Designing a nanobody against a YdhG-like protein

A tyrosine on a helix near the target's N terminus stood out in this binding site, where the starting nanobody met it with framework residues and all three CDR loops. The target was a YdhG-like domain-containing protein from Salisediminibacterium halotolerans.

Target sequence: MIEFYEYLQHIDNEHHREKVADILQWLKAEYPQLDAQMKWNTPMFTDSGSFIIGLSTAKGHISIALEQDVIAQFEEAIEQAGYSQTERMFRIRWGEDVDYDLLKKIVDEAIEKKQGQTTFWQ

Starting nanobody: DVQLVESGGGLVQPGGSLRLSCAASGDTFRSSWFGWYRQAPGKQRELVATILSSGATDYADSVKGRFTISRDNAKNTVYLQMNSLRPEDTAVYYCNALGRTRGGKSTNYWGQGTLVTVSS

Computed backbone of the complex, before any changes:
């Protein structure tokens, strides 16, 4: 949480801040091999310099940013979890539960697709 | 509102230990997040340890394994146990609390700082 502590301090709503902190802490614990860092004022996780997953917030939701091929692969599963999506992100509303089983499948696949890459974007 | 008072700083030899205390006053201690920062002369302030309202802790790489942050909700106090101190740990140490106001807005509270000098 050292990497994200000051970012989290700028989230005014206490429940939003706790929800974001829980996701970031889960990612760090589940994926100690990923590099947790702030890039462009946004929490991001990379594998050997390659982008895996990012998080940002909006008034109504958390945005989970991913590569487009990962979003496309999980399009149906994301919809079934109740999350809206674009080609580059899906959204978890503040009142919705985080589907960590789904998130694990997504991040595992994102890591596999980036295996051997060192460029940030694919 | 929260007021923070640090204590426990002093002069210590390399390899020594100190325990810093941050006494918090106010009605939001249990829901507050706390951090210890330090600032050496001529350097930028750095975050060295955090403890969340859940009790989850984290540390800067420079202090991992040597420093331990803890909280005592009954005493409204946050501690920083510093072991195996090195000359580069010399700094003013500040307690930070992230709490909420009555308006539901989050705000930062800072203590006055306590000086730690590690020197033979």
């Amino acid at each position: 949480m050292i990497e994200f502590y000051e970012y989290l301090q700028h989230i005014d709503n206490e429940h939003h801040r706790e929800k974001v902190a829980d996701i970031l802490q889960w990612l760090k614990a589940e994926y100690p091999q990923l590099d947790a860092q702030m890039k462009w004022n946004t929490p991001m996780f990379t594998d050997s310099g390659s982008f895996i997953i990012g998080l940002s917030t909006a008034k109504g939701h958390i945005s989970i940013a991913l590569e487009q091929d990962v979003i496309a692969q999980f399009e149906e599963a994301i919809e079934q979890a109740g999350y809206s999506q674009t080609e580059r992100m899906f959204r978890i509303r503040w009142g919705e539960d985080v589907d960590y089983d789904l998130l694990k499948k997504i991040v595992d696949e994102a890591i596999e697709k980036k295996q051997g890459q060192t460029t940030f974007w694919q | 509102d929260v007021q923070l008072v640090e204590s426990g700083g002093g002069l210590v030899q390399p390899g020594g230990s100190l325990r810093l205390s941050c006494a918090a006053s106010g009605d939001t201690f249990r829901s507050s997040w706390f951090g210890w920062y330090r600032q050496a002369p001529g350097k930028q302030r750095e975050l060295v340890a955090t403890i969340l309202s859940s009790g989850a802790t984290d540390y800067a790489d420079s202090v991992k394994g040597r420093f331990t942050i803890s909280r005592d909700n009954a005493k409204n106090t946050v501690y920083l146990q510093m072991n195996s101190l090195r000359p580069e740990d010399t700094a003013v140490y500040y307690c930070n609390a992230l709490g909420r106001t009555r308006g539901g807005k989050s705000t930062n509270y800072w203590g006055q700082g306590t000086l730690v000098t590690v020197s033979s």

All structures and binding outcomes here were computational estimates, and none was measured. Numbering runs sequentially along each chain, without an antibody scheme. Every change was made in the binder, on the best design so far, called the current lead.

The first variant was W33L+G99A. In CDR1, W33 lay against the target's Y5, L8, R17, E18 and A21 and hydrogen-bonded to E18; G99 in CDR3 had no stable contact. After these changes, the binder was predicted to bind more tightly and became the current lead. L33 touched target Y5, L8 and Q9, framework Y37 settled against that tyrosine, and A99 stayed off the interface. Leucine may have let the helix seat better, but neither change was tested alone.

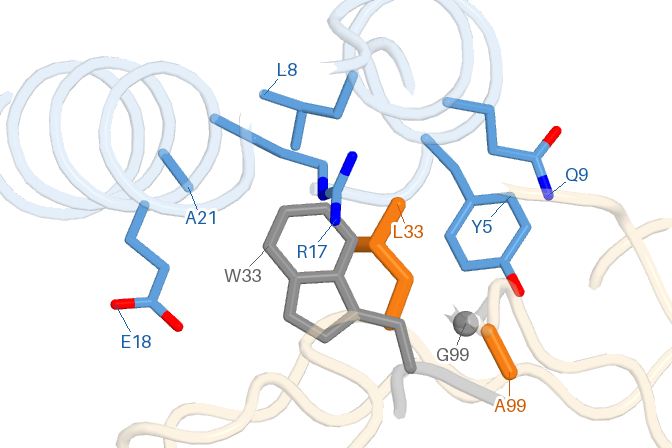
W33L+G99A near target Y5, L8 and Q9, with old side chains gray, new ones orange and target residues blue. Dashes in these pictures mark polar contacts in a single prediction; the discussion ignores those that don't recur across predictions.

S106T altered a CDR3 serine whose backbone hydrogen-bonded to target D12. Carrying it, the binder was predicted to be weaker than the current lead. Threonine bonded to D12 through its side chain instead, so its extra methyl may have disturbed the loop's placement.

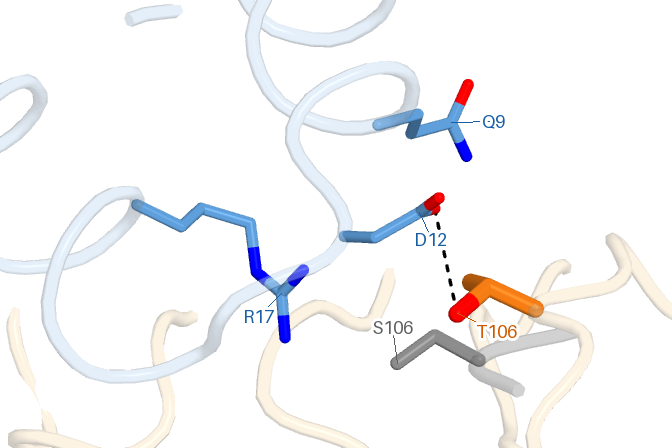
S106T beside target Q9, D12 and R17.

Next came D58N+R100G. D58 in CDR2 rested on target M1 and I2, hydrogen-bonded to their backbone and, despite nearby E3, formed a salt bridge with K28. R100 in CDR3 paired with target E14. With both changes in place, the modelled binder fell far short of the current lead. N58 lost the I2 hydrogen bond and the salt bridge, while G100 made no lasting contact. Either loss could have mattered.

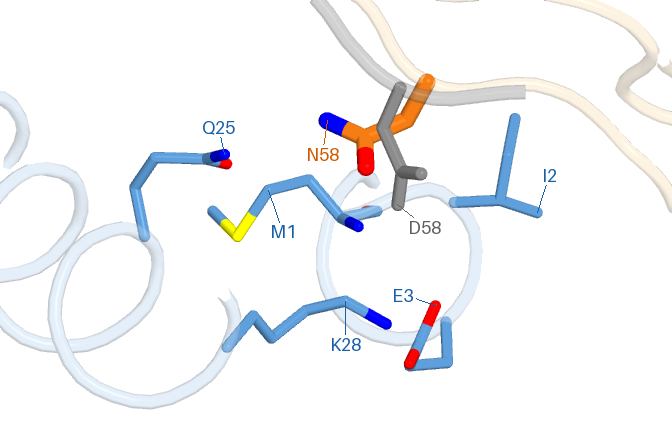
D58N among target M1, I2, E3 and K28.

S32A replaced a CDR1 serine that hydrogen-bonded to target R17. In the prediction, this variant looked like a worse binder than the current lead. Alanine held no contact, suggesting that the hydroxyl had been useful.

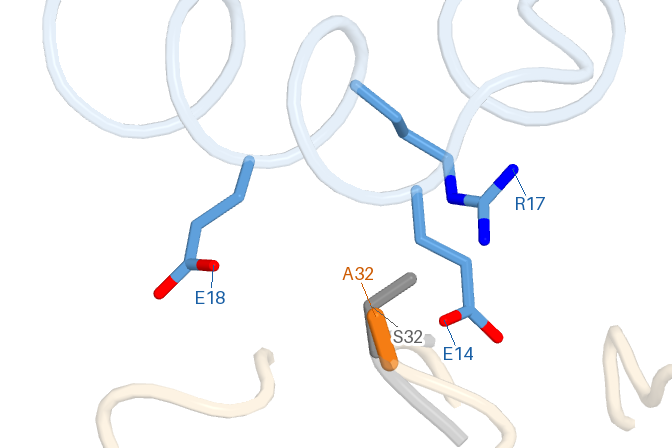
S32A near target E14, R17 and E18.

L33Y+S54R changed the leucine on target Y5, L8 and Q9, and a CDR2 serine that grazed D22. Afterwards, the binder was expected to bind about as before, and the current lead stayed. Y33 hydrogen-bonded to target E18, and R54 formed salt bridges with E18 and D22, but the binder's backbone bonds to Y5 and D12 disappeared. Gains and losses may have cancelled.

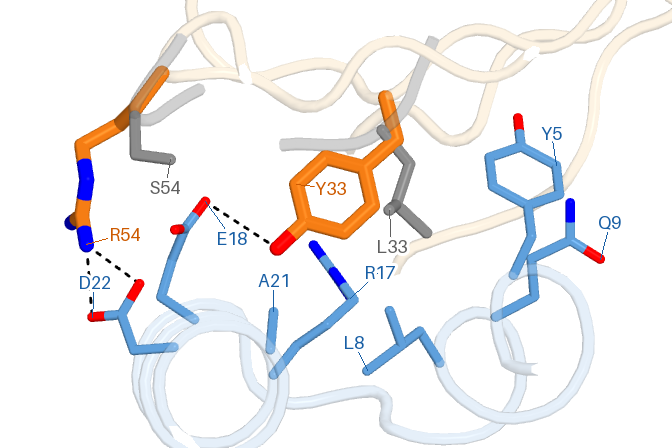
L33Y+S54R with target Y5, L8, E18 and D22.

L33V+Y59V changed the same leucine and a CDR2 tyrosine that only brushed target I2. Carrying the pair, the binder was computed to be far weaker than the current lead. V59 remained peripheral, while V33 reached only target Y5. Valine was perhaps too short there, though losing the binder's Y59 could also have hurt.

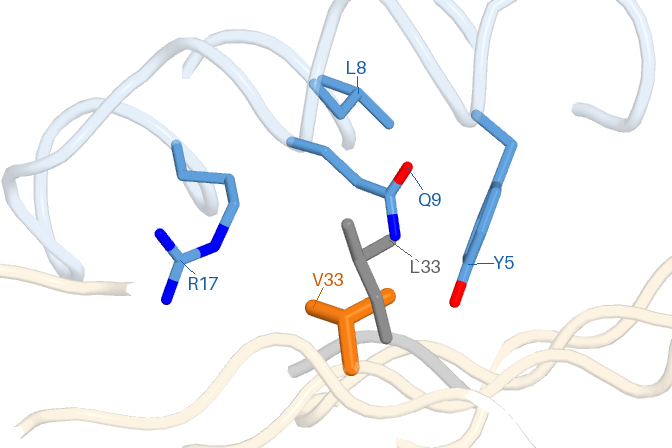
L33V facing target Y5, L8 and Q9.

L98I+T107E lay in CDR3, where L98 touched target Q9 and R17 and T107 had no regular partner. With these in place, the binder was predicted to outperform the current lead, and replaced it. I98 added contact with target Y5, while E107 stayed unengaged. Binder T50 gained contacts with target M1 and I2, and L33 traded its packing against Y5 and Q9 for a backbone bond to Y5. Isoleucine's branching may have suited the helix, although this pair could not establish that.

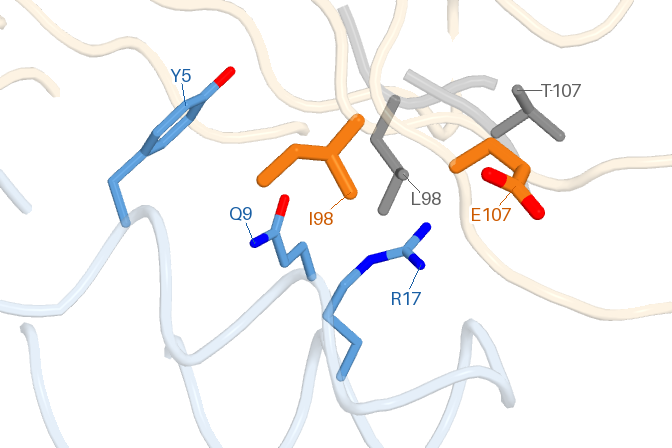
L98I+T107E with target Y5, Q9 and R17.

In A56K+G104Y, the CDR2 alanine had rested against target Q25, and the CDR3 glycine had skimmed D12. The modelled variant looked like a much worse binder than the current lead. K56 formed a salt bridge with target D22 and Y104 remained marginal, but binder T50 lost its new contacts. Added bulk at either site may have shifted the fit.

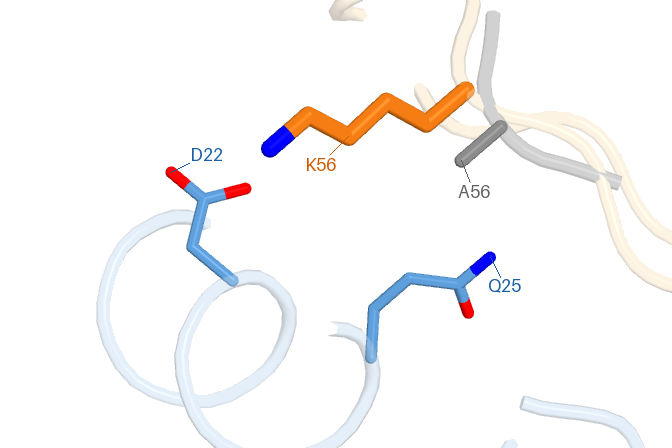
A56K beside target D22 and Q25.

L33I+D58A changed the leucine, now against target L8 and R17, and the aspartate holding M1, I2 and K28. After these changes, predicted binding was far looser. No reliable arrangement of the complex emerged, so contacts could not explain the result.

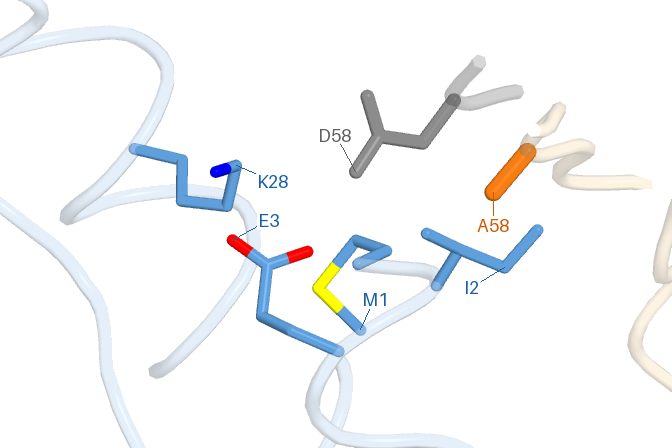
D58A with target M1, I2, E3 and K28.

R100S removed the arginine that lay against target E14 and formed a salt bridge with it. Carrying serine, the binder was predicted to be stronger and became the current lead. S100 hydrogen-bonded to target R17 and the backbone of D12. Binder K105 gained a salt bridge with D12, and S106 bonded to the backbone of target Q9. A small polar residue apparently let CDR3 form a network worth more than the original charge pair.

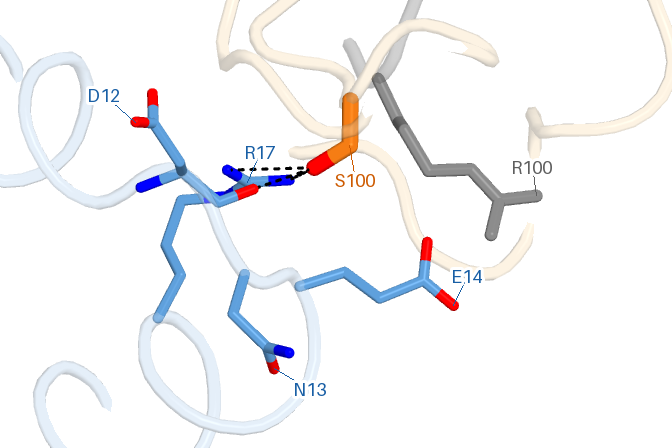
R100S near target D12, E14 and R17.

I98L+S100R restored two starting residues, replacing the isoleucine on target Y5, Q9 and R17 and the serine bonded to D12 and R17. With both in place, the binder was computed to trail the current lead by a wide margin. L98 missed target Y5, and R100 kept the D12 bond but not the one to R17. Both losses plausibly contributed.

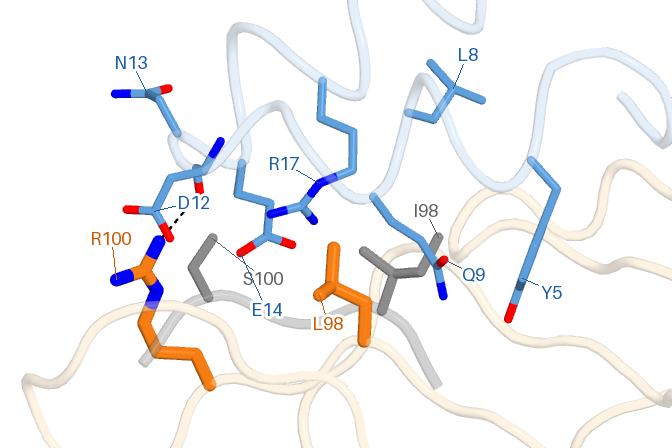
I98L+S100R with target Y5, Q9, D12 and R17.

S100R+S106G replaced two serines bonded to target D12 and R17, with S106 also reaching Q9. This variant looked like a poorer binder than the current lead in the prediction. Both new residues made only glancing contact, and binder K105 lost its salt bridge. The polar network seemed to loosen, though glycine's share was unclear.

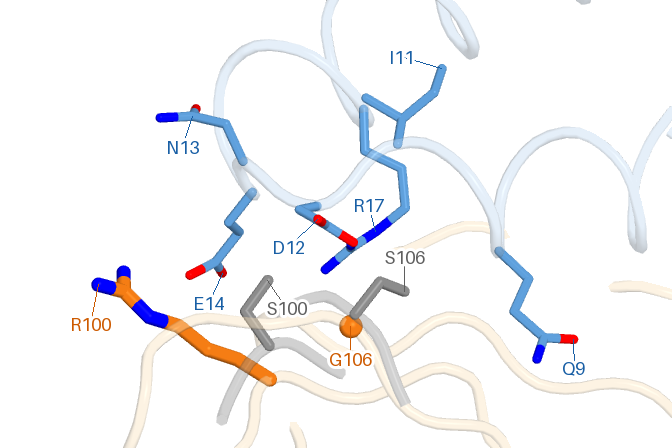
S100R+S106G near target Q9, D12, E14 and R17.

D58V put a hydrophobic side chain in place of the aspartate engaging target M1, I2 and K28. After this single change, the binder was expected to bind much more loosely. It could not be placed on the target with confidence, but valine's inability to form side-chain hydrogen bonds or salt bridges was a likely cause.

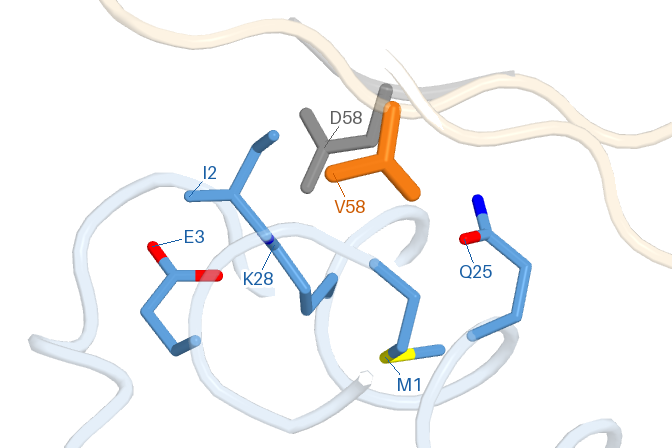
D58V laid onto the earlier design's pose, near target M1, I2 and K28.

L33H+D58N changed that aspartate again, along with the leucine against target L8 and R17. Carrying both, the binder was predicted to be far weaker than the current lead. The modelled complex was too uncertain to supply contacts or divide the blame.

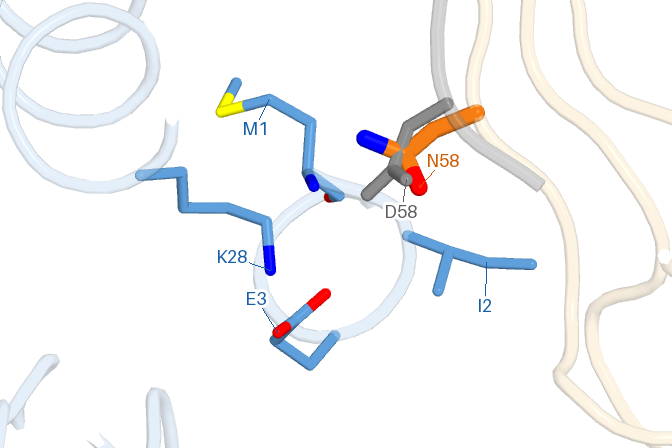
D58N with target M1, I2, E3 and K28.

D58T offered a hydroxyl where the carboxylate had met target M1, I2 and K28. With it in place, the modelled binder greatly underperformed the current lead. T58 touched target M1 and hydrogen-bonded to Q25, but lost the backbone bonds and the salt bridge. Polarity alone appeared insufficient.

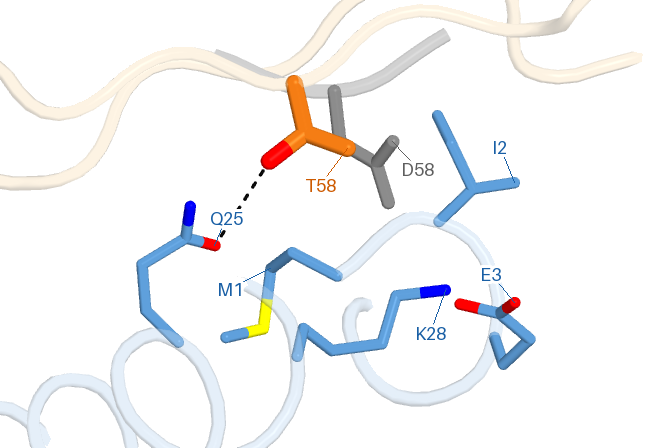
D58T among target M1, I2, Q25 and K28.

I98L exchanged the isoleucine on target Y5, Q9 and R17 for its isomer. The variant looked like a worse binder than the current lead when modelled. Leucine kept Q9 and R17 but again missed Y5, and binder L33 lost its backbone bond to that tyrosine. This isolated change supported the idea that side-chain shape mattered here.

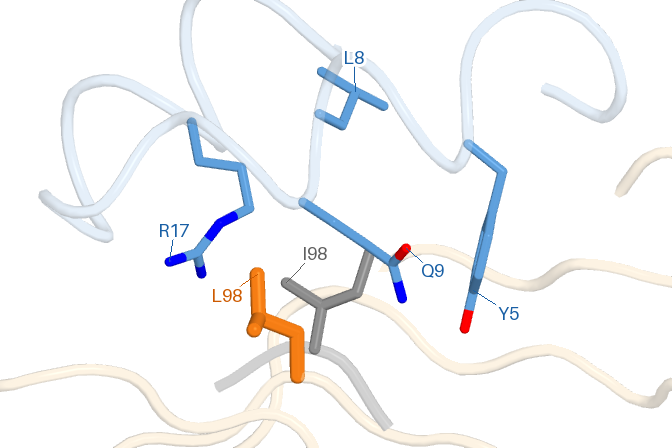
I98L against target Y5, Q9 and R17.

The best design overall carried W33L+L98I+G99A+R100S+T107E. It had a confidently modelled interface and was predicted to bind far better than the start.

Final nanobody: DVQLVESGGGLVQPGGSLRLSCAASGDTFRSSLFGWYRQAPGKQRELVATILSSGATDYADSVKGRFTISRDNAKNTVYLQMNSLRPEDTAVYYCNAIASTRGGKSENYWGQGTLVTVSS

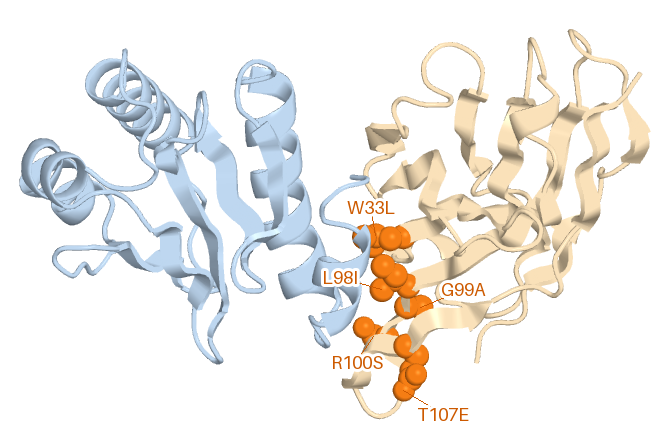
The whole final complex, with the target pale blue, the binder pale orange and side chains that differ from the start as orange spheres.

Taken together, the predictions favored a binder that surrounded target Y5, using Y37, L47, T50, N96 and I98 along with backbone bonds from L33 and G35. They preferred isoleucine to leucine at binder position 98. At 58 they favored aspartate, which could join the target's N-terminal backbone to K28; every variant replacing it fared far worse. Serines at binder positions 100 and 106 suited the polar patch around target D12 and R17, and serine beat alanine at 32. Leucine served well at 33, though that position was never changed alone, and A99 and E107 had no demonstrated role. The predictions argued against arginine at 100, threonine at 106, and counting on a new salt bridge when it came at the cost of existing backbone hydrogen bonds.